How do you grip a surface that mixes acidic side chains with exposed tyrosines, a proline and bare backbone? Charged and polar groups need partners to replace the water they lose, while rings need something to lie against. That is the problem posed by this site on a YbjN domain-containing protein from the Terrabacteria group.

Target sequence: MVENDDAAVFPSRVSSTNGARANIAAARRALAPVQQSLSEAGFYAYGMVDDQHRWTIAADDEAGRIDVRVGEDGFSIVLWASSPGLYAEEENEFRRRALERLARMTIPNIARGFLGPNQTATWDDVDHGIAVSVHYELPFTRSDDIGSFVRSKLPELEQLLGFVETQVTT

Starting minibinder, 75 residues: SLEEEIERYAELFERSGLRVLRWIFRIREDGRDLVVKLRIFRYGKYVRVRVIVIDADTHEVREYDVYYPRDRFRR

Co-folded model of the target and the binder:
């Protein structure tokens, strides 16, 4: 049945909000030039559906990972870097877990004290290490520029990871 | 096969002396076209491989870990 339109009283209504955020077909169309731009910048870029069922262009580089999604007013770009297995050289299991617990407790303080509002740092329990991110937004009119934009920001991501790593391990 | 490739990269990692190896490759297995992402690091006495497999046609994602004892790769 087609009846259940968005005549419900909610202001943004599911239809208009979903058109900007959840419509996979529209997101695929909007992100196709982004995938191309990332590939032209030398990234291995591919499409995927994320854990929240959103179409995402993901790309990988030695310095980190890039995720690009359709946001409300432009492309949402998240750059990720990680230091998995931070204490992998500690072969004593109890000491290793103690160091990891200390890191998990320390990182939120580092984030509150030193990171900007578009930056995150967390302990990744799955990879046993530090994960950092930086978030950027670019207007939809700049889809062809995403690859070079991301390339220009990778050094900042690398510096962020290094900073957090130093704070955790010293 | 995917399993053979994962073990090959784990051995390369262990012999390389790197702290982390990140690798992505494409493979065809059982008629499916797959994008595979590996994140390999030592953890205790193991080489741990985080495997992320993306079906290139359906975009379904699977994630799992493989652990190899480090002495598996000694001479």

Every structure and outcome here reflects a prediction model's view of the interface, and none is a lab measurement. Each mutant is built on the running best, initially the starting design, and edited residues always belong to the binder.

R26->M changes an arginine on the binder's first strand that only grazes target Y44. The edit leaves predicted binding about the same, so it is not kept. Methionine grazes Y44 too, suggesting that the charge at this peripheral position matters little.

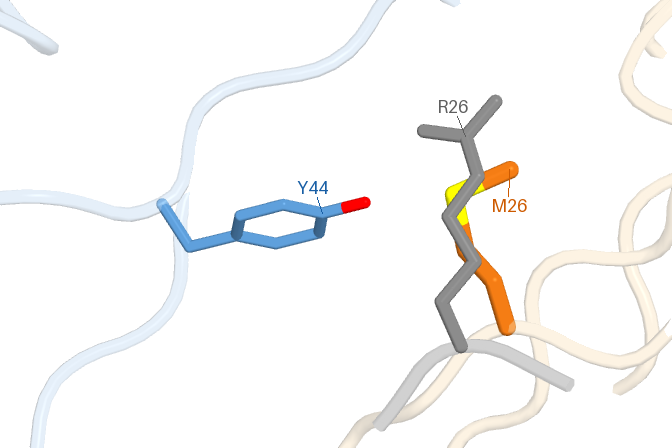
R26->M beside target Y44, with the old side chain in gray, the new one in orange and target residues in blue. Each close-up shows one of several predicted models, with close polar atoms joined by dashes; the text counts only contacts that most of the models share.

V20->D + R39->K alters a loop valine resting on target P84 and a second-strand arginine that touches P84 and forms a salt bridge with target D127. Benchmarked against the running best, this mutant ranks about equally for predicted binding and is set aside. Both new residues still meet P84, and K39 keeps the bridge while adding a hydrogen bond to target S82. Binder R19 gains a bridge to target E165, and binder R50 replaces R48 as a partner for D127. The chemistry is largely conserved, which probably explains the tie.

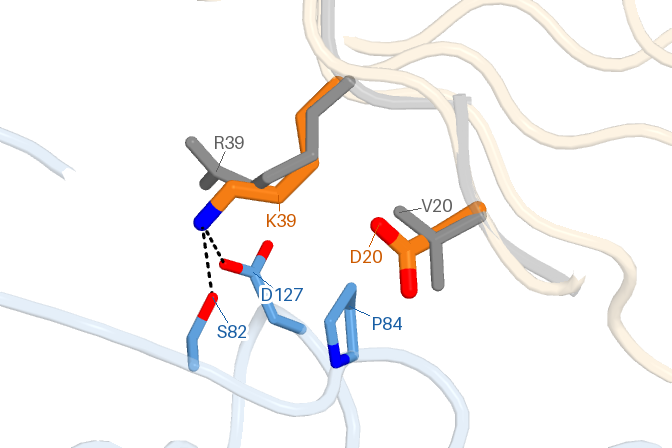
V20->D + R39->K with target S82, P84 and D127.

R19->M + F41->D replaces a loop arginine that hydrogen-bonds to the backbone of target P84 and G85, and a second-strand phenylalanine lying against target P84, G85 and D127. The mutant is predicted to perform far worse than the running best. It has no reliable docked arrangement, so new contacts cannot be read. Plausibly, methionine cannot replace arginine's hydrogen bonds and aspartate repels D127, but either edit could be responsible.

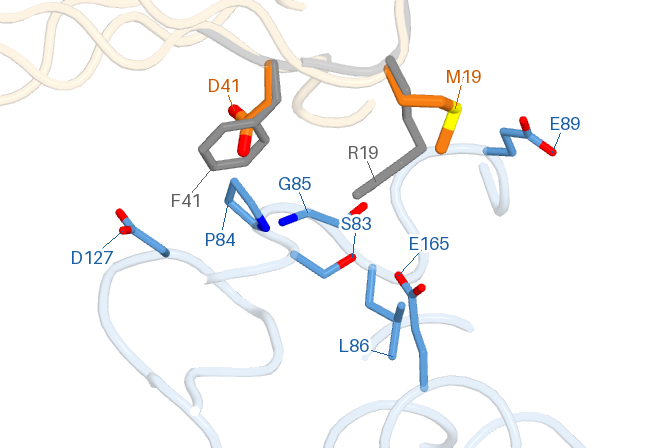
R19->M + F41->D laid onto the earlier design's pose, near target P84, G85, D127 and E165.

G44->Q + R50->V involves a loop glycine at the fringe of target A88 and R96, and a third-strand arginine just brushing target V126 and D127. Of the two designs, the running best is by far the better predicted binder. The mutant cannot be placed with confidence, and such faint original contacts do not explain why. The loop may need glycine's unusual backbone freedom, or R50 may supply useful charge near D127.

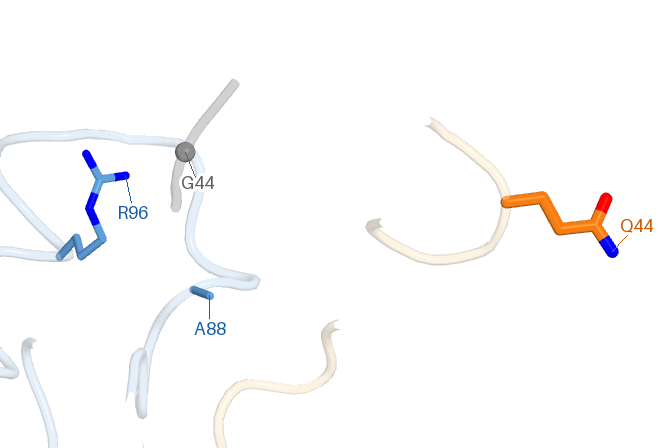
G44->Q with target A88 and R96.

W23->K + F41->Y changes a first-strand tryptophan with no consistent target contact, along with the phenylalanine over target P84, G85 and D127. The pair renders the binder more potent in the prediction, and this becomes the running best. Y41 preserves the ring contacts and adds hydrogen bonds to both the backbone and side chain of D127, while binder I24 picks up target D60. K23 has no steady partner either. The new hydroxyl is the likeliest explanation, although the two edits are not tested separately.

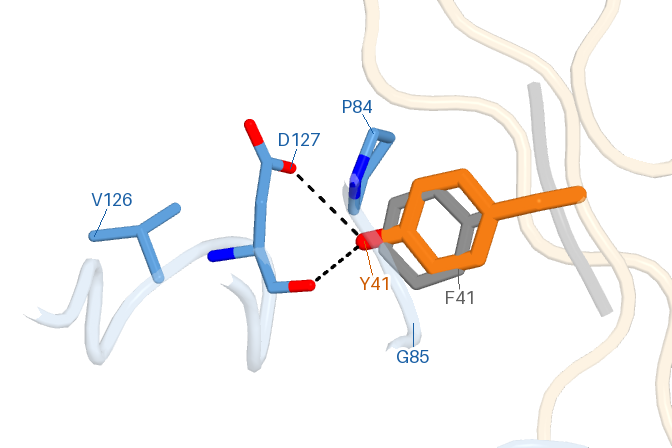
F41->Y with target P84, G85, V126 and D127.

R62->L swaps out a fourth-strand arginine that makes no lasting contact with the target. Against the running best, the mutant ranks far lower for predicted binding, and no dependable binding mode emerges. The contacts offer no explanation, though an effect on the binder's own sheet or overall charge is possible.

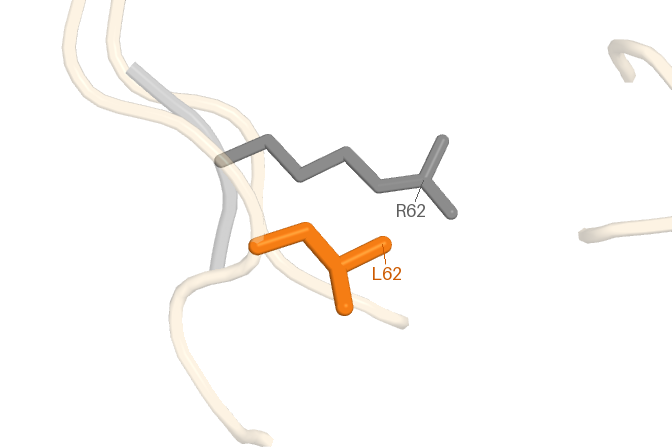
R62->L, with no target residue close enough to draw.

R19->N + R26->L edits the loop arginine that hydrogen-bonds to target S83 and the backbone of P84 and G85, plus the arginine skimming target Y44. In the model, this mutant performs far worse than the running best, and its placement is uncertain. Since position 26 tolerates methionine, suspicion falls mainly on R19->N. Asparagine can donate hydrogen bonds, but it may be too short to reach the target loop.

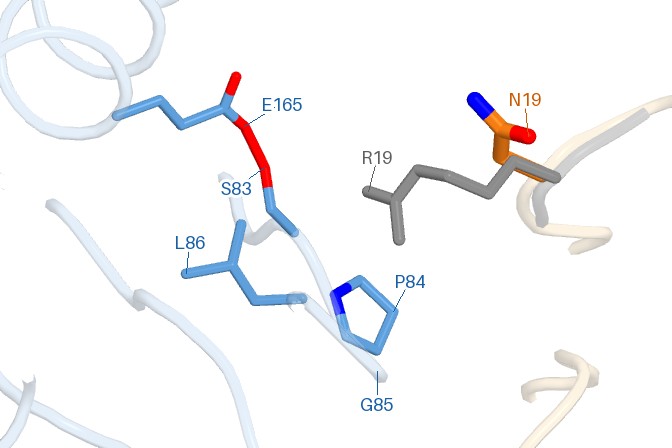
R19->N with target S83, P84, G85, L86 and E165.

Y41->E + I54->Y replaces the tyrosine that covers target P84 and G85 and bonds to D127, and a third-strand isoleucine leaning on target Y46. The better predicted binder is the running best, by a wide margin. No convincing complex is found for the mutant. Glutamate would remove the ring and bring negative charge toward D127, although crowding from the larger Y54 could also contribute.

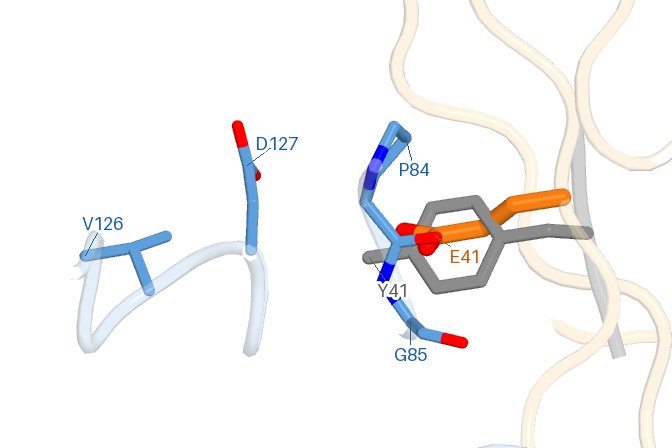
Y41->E with target P84, G85, V126 and D127.

I24->H + R39->F changes a first-strand isoleucine nestled against target Y44, Y46 and D60, and the arginine paired with target D127. These edits render the binder less potent in the prediction. H24 retains only Y44, and F39 touches target P84 and D127 without a salt bridge. The binder shifts, and its R19 and R22 lose their hydrogen bonds to the backbone of target G85 and S82, respectively. Poorer packing, the lost charge pair or both may be pulling it out of register.

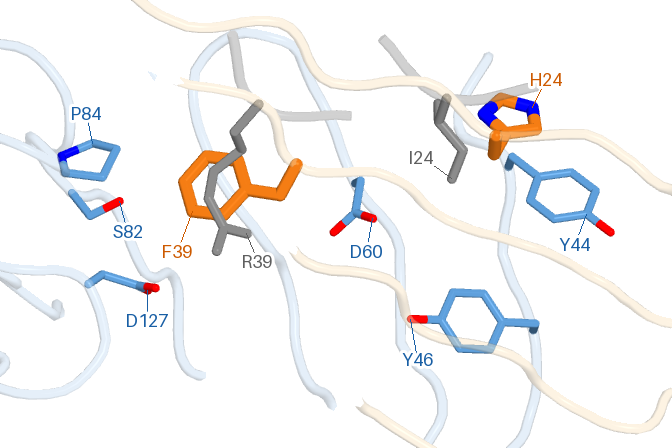
I24->H + R39->F with target Y44, Y46, D60, P84 and D127.

R39->Y + Y41->N edits two second-strand neighbors that both engage target D127, one by a salt bridge and the other through its ring and hydroxyl. The mutant ranks far below the running best for computed binding, with no trustworthy docking geometry. Changing both probably leaves D127 poorly partnered, and asparagine offers little surface to cover target P84 and G85.

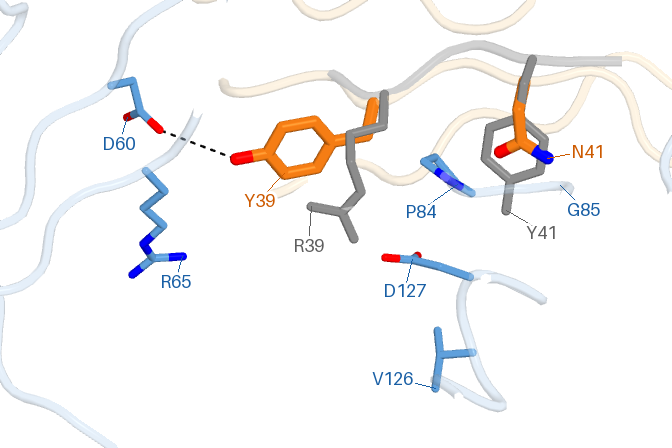
R39->Y + Y41->N with target D60, R65, P84, G85 and D127.

K37->D + R42->F also falls on the second strand. The lysine hydrogen-bonds to target Y46 and bridges to D60 while sitting near the like-charged target R65, and the arginine hardly reaches target A88. This mutant is predicted to perform far worse than the running best. D37 now puts negative charge beside D60, while F42 remains marginal. Binder R22 gains a bridge to D60 and loses its backbone bond to target S82, and binder R50 engages target D127. The charge reversal is the likelier culprit, since it turns an attraction into a repulsion.

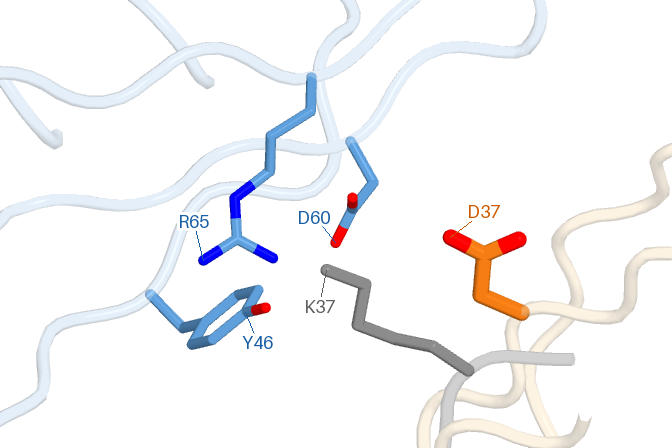
K37->D with target Y46, D60 and R65.

K37->Y + R39->Q substitutes neutral residues for the lysine bridged to target D60 and the arginine bridged to target D127. Between this mutant and the running best, neither is the clearly better predicted binder, so the running best stays. Y37 lies against D60, and Q39 hydrogen-bonds to target S82 and D127 while touching P84. Binder R50 also bridges to D127, and binder R22 and V61 meet target E62 and Y46, respectively. The original salt bridges appear replaceable when other contacts compensate.

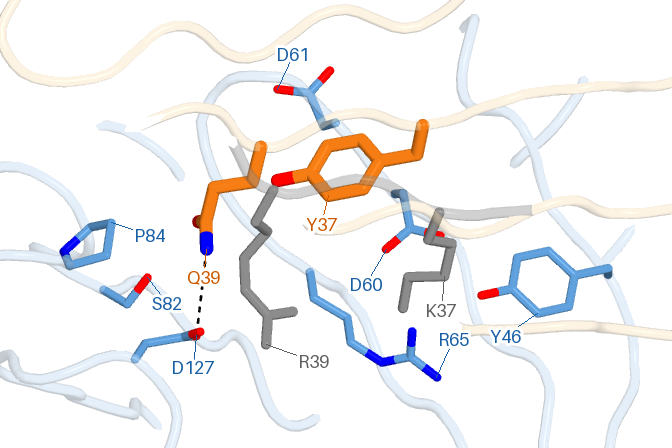
K37->Y + R39->Q with target Y46, D60, S82, P84 and D127.

V20->W + Y41->H changes two residues that touch target P84, with the tyrosine also bonding to target D127. Together the edits make the binder less potent in the model. W20 spreads over target S83 and P84, and H41 keeps the ring contacts but hydrogen-bonds to target H128 instead. Binder R19 and R22 lose their bonds to the target backbone. Bulky tryptophan may displace these neighbors, or histidine may be an incomplete substitute for tyrosine.

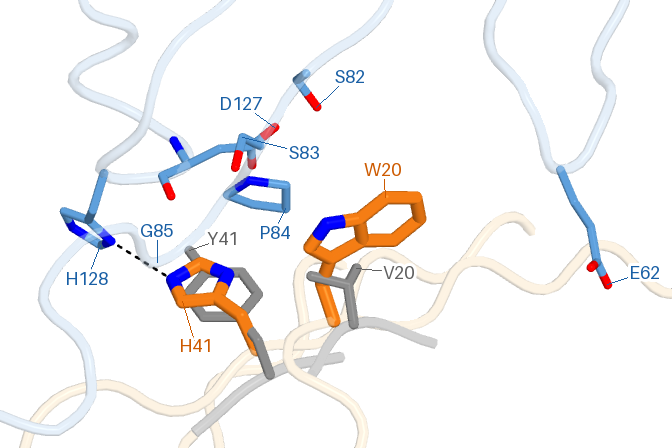
V20->W + Y41->H with target S82, S83, P84, G85, D127 and H128.

Y41->T changes only the tyrosine that spans target P84, G85 and D127. Benchmarked against the running best, the mutant ranks far lower for predicted binding, and the model cannot settle on a placement. Here the effect belongs to position 41 alone. Threonine has a hydroxyl too, so the ring's reach and flat surface are probably what it lacks.

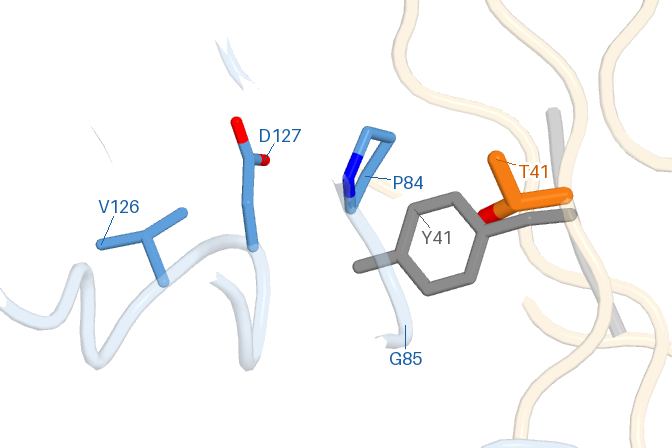
Y41->T with target P84, G85, V126 and D127.

V35->I + Y43->V alters two second-strand residues. The valine is just within reach of target Y44, while the tyrosine rests against target A88, R96 and H128 and hydrogen-bonds to R96 and E100. The mutant is expected to perform worse than the running best. I35 makes firmer contact with Y44 and binder R50 bridges to target D127, but V43 has no steady partner. The gains seem insufficient to pay for losing the tyrosine's hold on the target helix.

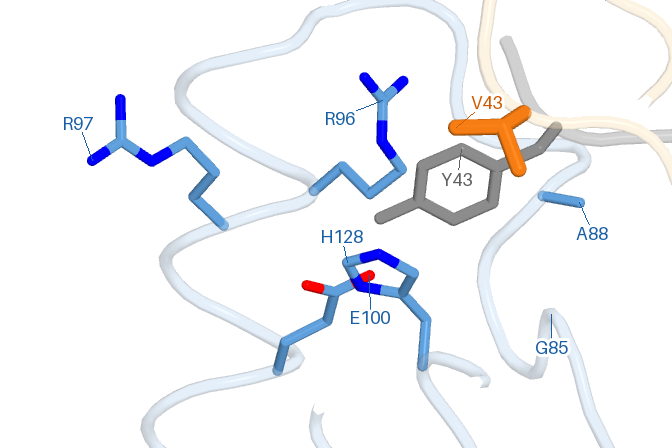
Y43->V with target A88, R96, E100 and H128.

H59->F replaces a fourth-strand histidine lying against target M48 and W55. Neither design comes out as the better predicted binder, and H59 stays. Phenylalanine keeps both contacts and also reaches target R28, G47 and V49. Touching more residues at this edge apparently adds little.

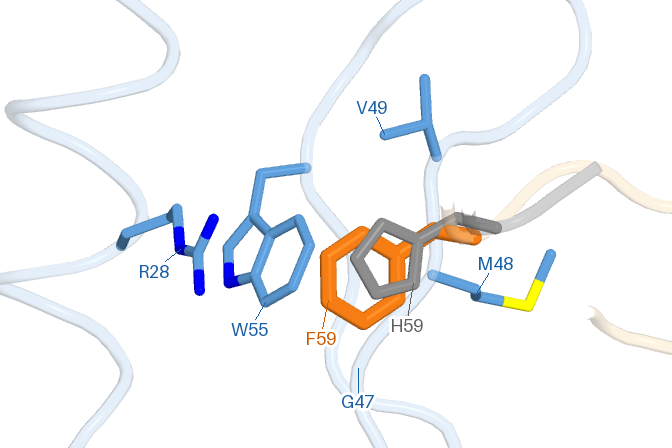
H59->F with target R28, G47, M48, V49 and W55.

Y67->E changes a fourth-strand tyrosine with no persistent target contact. The edit renders the binder more potent in the prediction and joins the running best. E67 does not engage the target steadily either. Elsewhere, binder I24 reaches target E62 and binder K37 gains hydrogen bonds to the backbone of target D61 and G64, while the side chain of target D127 loses its hydrogen bond to binder Y41 and its bridge to binder R48. The benefit looks indirect, perhaps a small change in how the sheet sits.

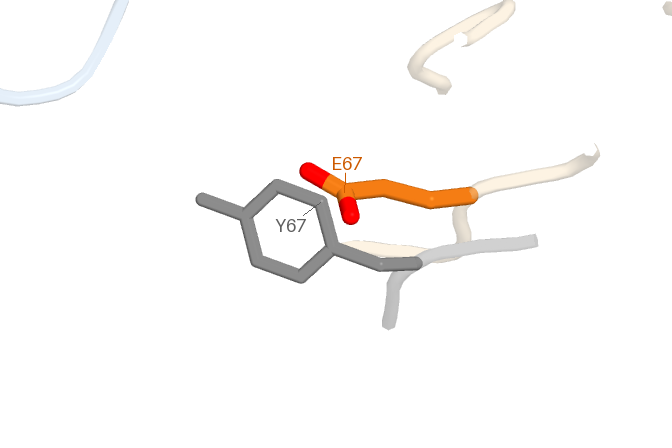
Y67->E, with no target residue close enough to draw.

I24->L + H59->N edits the isoleucine now against target D60 and E62, and the histidine that now hydrogen-bonds to target Y44 and touches Y44 and Y46. Of the two designs, the mutant is the better predicted binder, and both edits are kept. L24 contacts target D60, D61 and E62, while N59 stays on Y46 and bonds to the backbone of target G47. Binder V61 meets Y46, and binder R48 trades a hydrogen bond to target H128 for packing. Leucine's shape may fit this strand better, or asparagine's backbone bond may help, but neither can be credited alone.

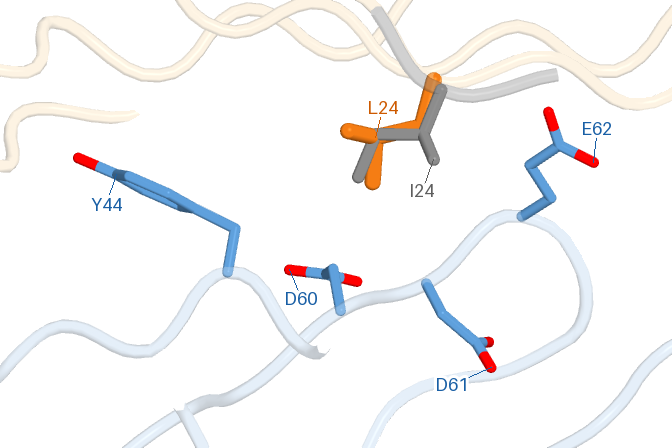
I24->L with target Y44, D60, D61 and E62.

The best design overall carries W23->K + I24->L + F41->Y + H59->N + Y67->E. It ranks far above the start for predicted binding, and its interface is modelled with confidence.

Final sequence: SLEEEIERYAELFERSGLRVLRKLFRIREDGRDLVVKLRIYRYGKYVRVRVIVIDADTNEVREYDVEYPRDRFRR

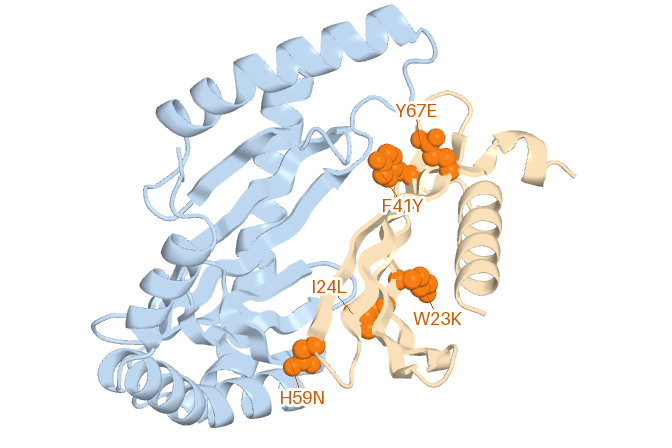
The final complex, with the target in pale blue, the binder in pale orange and side chains that differ from the start as orange spheres.

The predictions favor, most clearly, an aromatic ring at binder position 41 over target P84 and G85, preferably a tyrosine that can also bond to D127. They favor long hydrogen-bond donors, binder R19 and R22, along the target backbone from S82 to G85, and binder Y43 against target R96, E100 and H128. Binder positions 37 and 39 suit positive side chains facing target D60 and D127, though tyrosine and glutamine together do about as well. An aliphatic residue at binder position 24 covers target D60 to E62, with leucine favored in combination with asparagine at 59, while binder V35, I54 and V61 cover target Y44 and Y46.

The predictions disfavor small or acidic residues at binder position 41, an acid at 37 and shorter side chains at 19 or 43, although most of that evidence comes from paired edits. They also favor keeping binder R62 and the G44 and R50 pair, since residues with little or no target contact are not necessarily free to change.